# Mutating an antibody against YajD

The target is YajD, a putative HNH nuclease. The antibody Fv studied here sits on a helical stretch of its surface and an adjoining loop.

Target sequence: MEWPARYCAQHKSLEDTADEKKRDYWKYNHITRNRSVSKREQYKFYKTQQWKHLRQLVLDRDYYLCQYCKARGRLTQGNIVDHVVPIEADANGMSDASNLVTCCKSCHQAKTAWEKTYYGTGQSNVLKGSQRLRDVKRIVELIDRQQ

Starting antibody: VH: EVQLQQSGAELVKPGASVKLSCTASGFVSNKQYVHWVKQRPEQGLEWIGRIRPANGETKYDPKFQGKATITADTSSNTAYLQLSSLTSEDTAVYYCARASLMMYWGQGTTLTVSS VL: DIVLTQSQKFMSTSVGDRVSVTCKASQNINNFLAWYQQKPGQSPKALIYSASTRLSGVPDRFTGSGSGTDFTLTISNVQSEDLAEYFCQQYNSYPLTFGGGTKLEIK

Numbering is sequential along each chain. The target's helices present Y46, Q49, Q50, H53, L57 and D60, and its loop adds Y63, Y64 and L65. All structures and changes in binding here come from computation, not experiment. Each mutant is made from and compared with the parent sequence, meaning the best design so far.

## Heavy-chain S100N

What happens when this CDR-H3 serine becomes asparagine?

The mutation is predicted to be severely damaging. Heavy-chain S100 hydrogen-bonds to target D60 through both backbone and side chain. Asparagine may disturb that geometry, but the mutant cannot be placed reliably enough to tell.

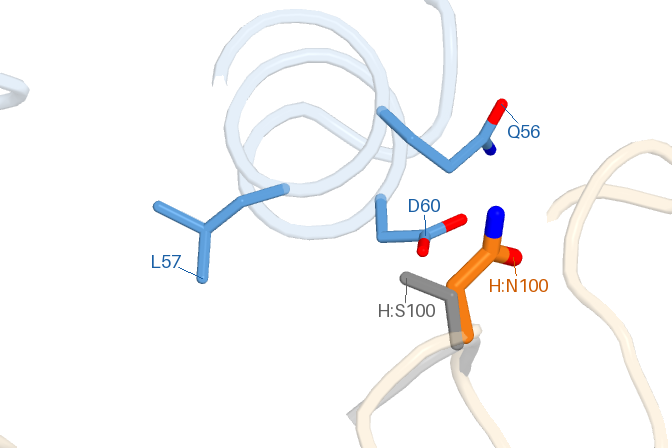
Heavy-chain S100N is shown with the old side chain in gray, the new one in orange, and target Q56, L57 and D60 in blue. Each close-up shows one of several predicted models, with close polar atoms joined by dashes; the text follows the consensus of the predictions, so the two can differ.

## Light-chain F32S

How does serine fare in place of this CDR-L1 phenylalanine?

The modelled interaction gets much weaker. The parent's ring lies against target Q49, Q50 and H53, a surface that serine is probably too small to cover. The mutant has no dependable binding arrangement.

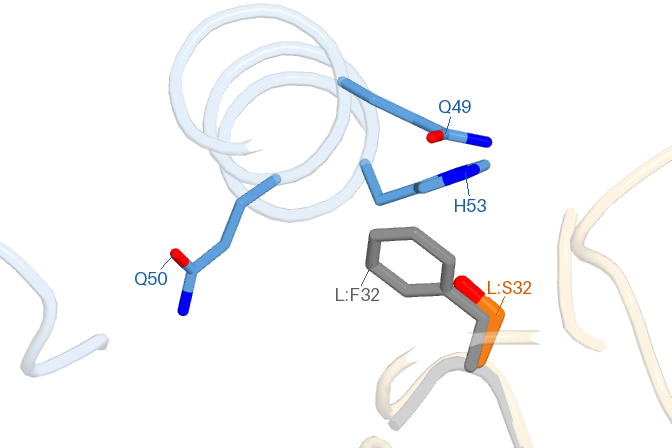
Light-chain F32S appears beside target Q49, Q50 and H53.

## Heavy-chain F27S

What does the same exchange do in CDR-H1?

It is expected to hurt badly. Heavy-chain F27 rests on target Y63 and L65, and serine presumably gives up that hydrophobic contact, although the mutant's position is uncertain.

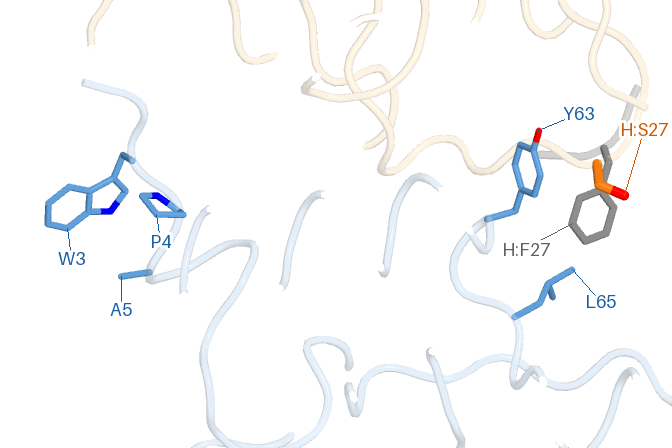
Heavy-chain F27S is drawn with target residues including Y63 and L65.

## Heavy-chain K31G

What follows from replacing this CDR-H1 lysine with glycine?

The change is predicted to destabilize the complex greatly. The lysine leans against target Y64. Glycine removes that side chain and may also loosen the antibody loop, though no trustworthy structure separates these possibilities.

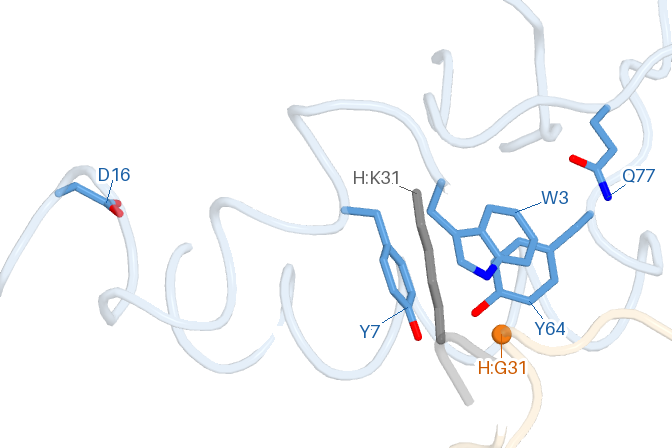
Heavy-chain K31G is shown with target residues including Y64 and Q77.

## Light-chain F32G

How does glycine do at this CDR-L1 position?

It is predicted to be highly damaging. Glycine has no side chain to replace the ring against target Q49, Q50 and H53, which plausibly explains why no clear pose emerges.

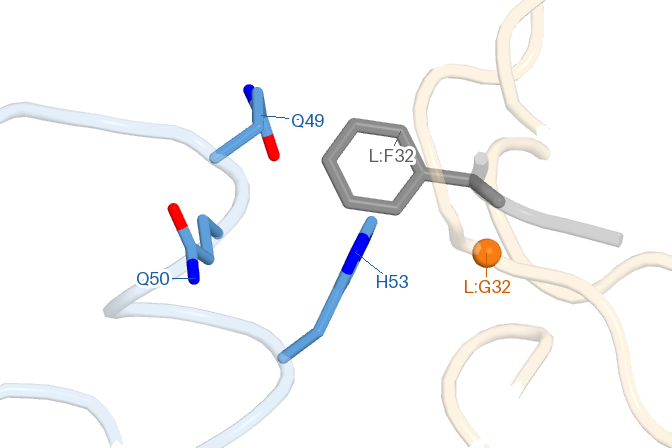
Target Q49, Q50 and H53 accompany light-chain F32G.

## Heavy-chain Q32N

What is the effect of shortening this CDR-H1 amide by one carbon?

The modelled interaction gets far weaker. Heavy-chain Q32 hydrogen-bonds to the backbone of target D60 and touches target Y63. Asparagine has the same chemistry but may lack the reach; its actual placement is unresolved.

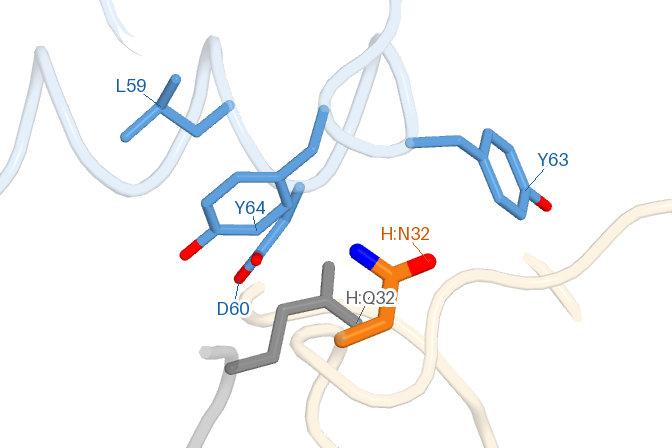
Heavy-chain Q32N appears with target L59, D60, Y63 and Y64.

## Light-chain N31F

What does phenylalanine do in place of this CDR-L1 asparagine?

It is expected to hurt a great deal. Light-chain N31 has no steady partner on the target, so lost contacts do not explain the result. A bulky ring might crowd the interface, but the mutant's structure is too uncertain to show it.

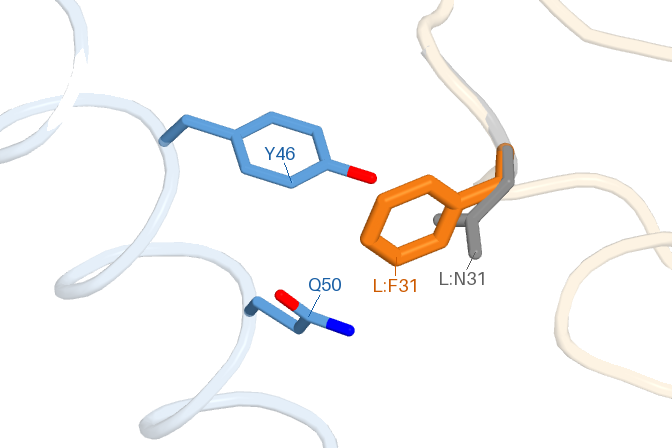
Light-chain N31F is drawn near target Y46 and Q50.

## Light-chain N31D

What does aspartate do at the same position?

The mutation is predicted to be advantageous. Where asparagine makes no lasting contact, light-chain D31 hydrogen-bonds to target Y46 and rests against it. The antibody shifts, and light-chain F32 now reaches Y46 too. A carboxylate is a good acceptor for a tyrosine hydroxyl, so aspartate probably adds an anchor without adding bulk. N31D joins the parent sequence.

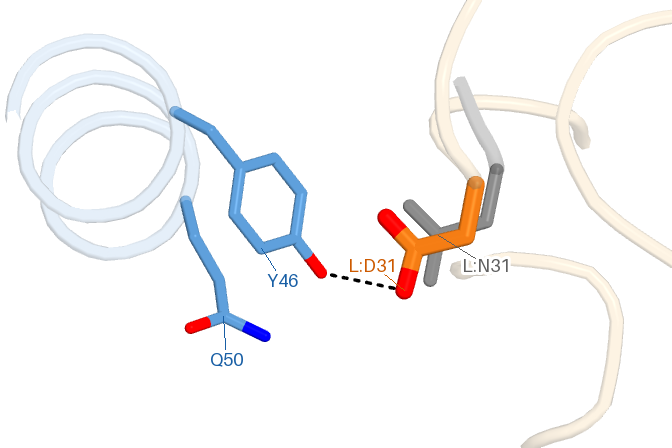
Light-chain N31D is drawn near target Y46 and Q50.

## Heavy-chain F27R

How does arginine compare with this CDR-H1 phenylalanine?

It is predicted to destabilize the complex severely. The ring that covers target Y63 and L65 is gone, and the antibody finds no convincing placement. Together with F27S, this suggests that the patch favors a hydrophobic partner over a polar one, short or long.

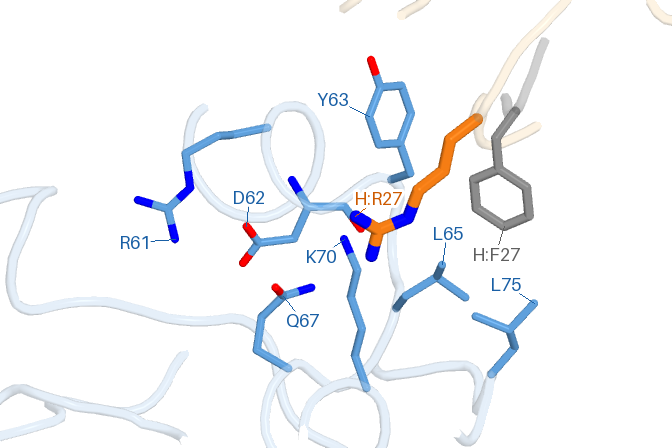
Heavy-chain F27R appears among target residues including R61, Y63 and L65.

## Heavy-chain S100Y

What if the CDR-H3 serine becomes tyrosine?

The mutation is predicted to be tolerated, with about no change. In the current parent sequence, the serine touches target Q56 and its backbone hydrogen-bonds to target D60. Tyrosine keeps both contacts, and also lies against target H53 and hydrogen-bonds to it. Why this brings no gain is unclear, but size alone seems not to explain S100N. Serine stays.

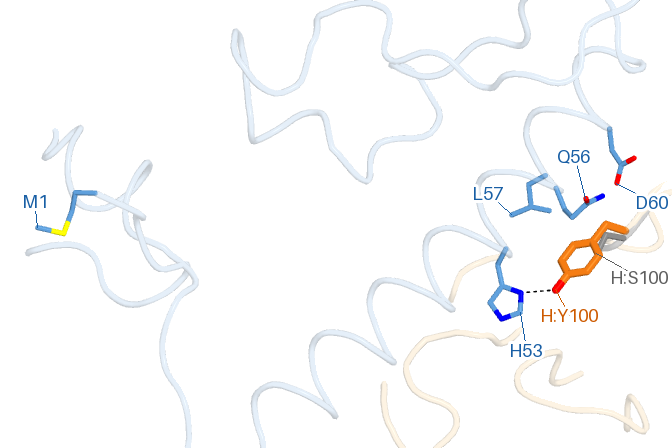
Heavy-chain S100Y is shown with target residues including H53, Q56 and D60.

## Light-chain N30F

What comes of turning this CDR-L1 asparagine into phenylalanine?

The modelled interaction gets stronger. Light-chain N30 touches only target Y46, whereas F30, with a shift in pose, meets both target F45 and Y46. The ring likely buries more of this aromatic patch than a small amide can. N30F is carried forward alongside N31D.

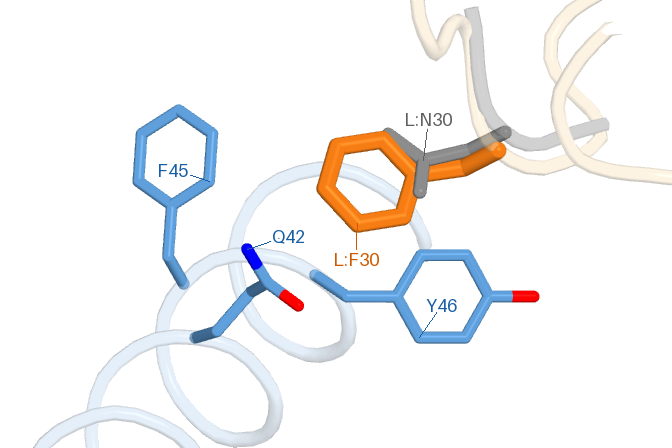
Light-chain N30F appears beside target Q42, F45 and Y46.

## Light-chain F32R

How does the complex respond to arginine at this CDR-L1 position?

The mutation is expected to hurt greatly. The parent's F32 now spans target Y46, Q49, Q50 and H53. The mutant binds in a different modelled orientation, with arginine only grazing target A5 and R6. A flexible, charged side chain appears to be a poor substitute for the flat ring.

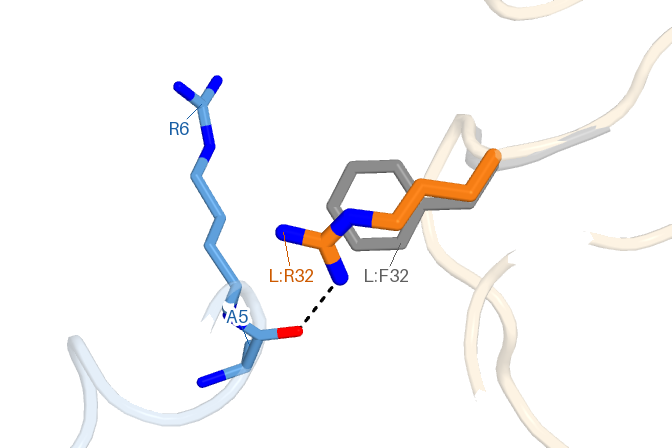
Light-chain F32R is shown with target A5 and R6.

## Heavy-chain Q32V

What happens when valine replaces the CDR-H1 glutamine?

The modelled interaction gets weaker. Glutamine contacts target D60 and Y63 and hydrogen-bonds to the D60 backbone. In a shifted pose, valine touches target D60 and Y64, but its side chain cannot form that bond, which is the likely cost. Glutamine stays.

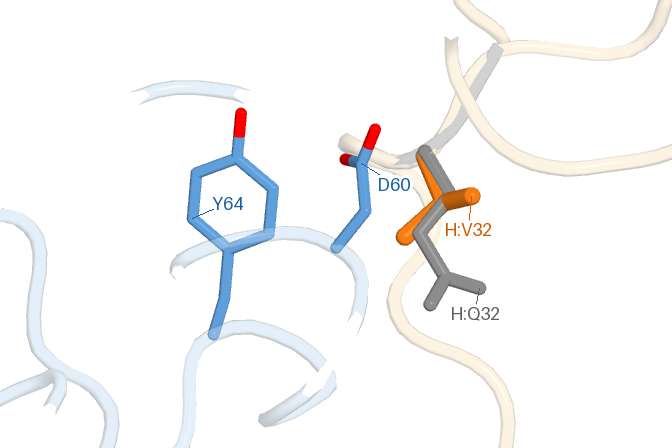
Heavy-chain Q32V is drawn with target D60 and Y64.

## Heavy-chain Y104N

What results from exchanging this CDR-H3 tyrosine for asparagine?

Predicted binding is essentially unchanged. The hydrogen bond to target Y63 disappears, asparagine makes no stable contact, and heavy-chain Q32 loses its packing against target D60. These contacts seem to contribute little. The parent sequence keeps Y104.

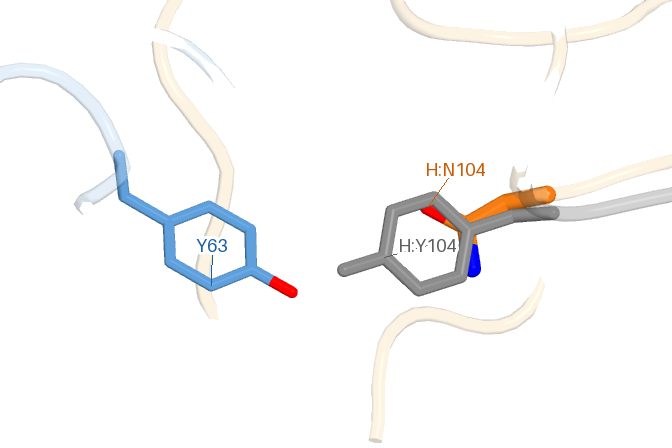
Heavy-chain Y104N appears next to target Y63.

## Light-chain F32Y

What does adding a hydroxyl to this CDR-L1 ring do?

It is predicted to be very damaging. Phenylalanine sits among target Y46, Q49, Q50 and H53, where a hydroxyl may find neither room nor a partner. With no reliable structure for the mutant, that remains an inference.

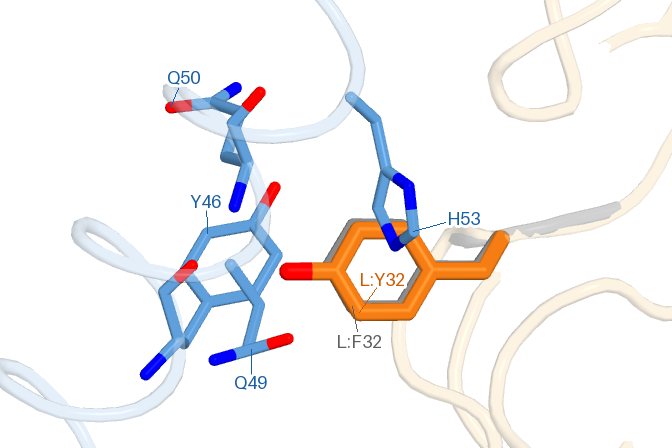
Light-chain F32Y is shown with target Y46, Q49, Q50 and H53.

## Light-chain N30F+N31D

The best design overall carries light-chain N30F+N31D. It is predicted to bind far better than the starting antibody, and its interface is modelled with moderate confidence.

Final antibody: VH: EVQLQQSGAELVKPGASVKLSCTASGFVSNKQYVHWVKQRPEQGLEWIGRIRPANGETKYDPKFQGKATITADTSSNTAYLQLSSLTSEDTAVYYCARASLMMYWGQGTTLTVSS VL: DIVLTQSQKFMSTSVGDRVSVTCKASQNIFDFLAWYQQKPGQSPKALIYSASTRLSGVPDRFTGSGSGTDFTLTISNVQSEDLAEYFCQQYNSYPLTFGGGTKLEIK

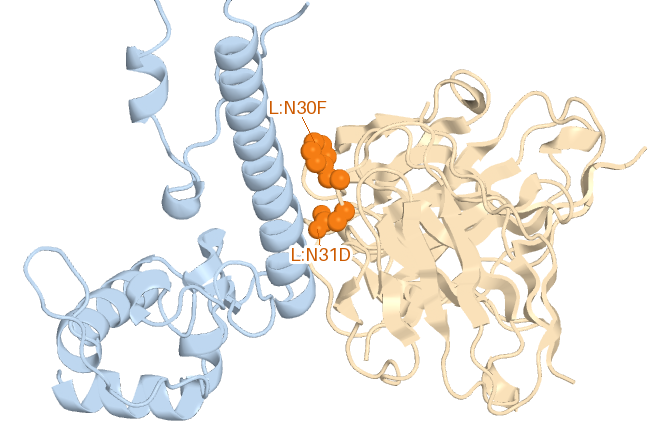
The whole final complex shows the target in pale blue, the antibody in pale orange, and the light-chain N30F+N31D side chains as orange spheres.

On the target's helices, the predictions favor light-chain phenylalanine at 30 against target F45 and Y46, aspartate at 31 to hydrogen-bond to target Y46, and phenylalanine at 32 across target Y46, Q49, Q50 and H53. They disfavor phenylalanine at 31 and every replacement tried at 32, even tyrosine.

Around the target's loop, they favor a hydrophobic ring at heavy-chain 27 for target Y63 and L65, lysine over glycine at heavy-chain 31 for target Y64, and glutamine at heavy-chain 32 to reach the backbone of target D60. Heavy-chain 100 accepts serine or tyrosine but not asparagine, and heavy-chain 104 accepts tyrosine or asparagine. The other heavy-chain changes the predictions advise against are serine or arginine at 27 and the shorter asparagine or valine at 32.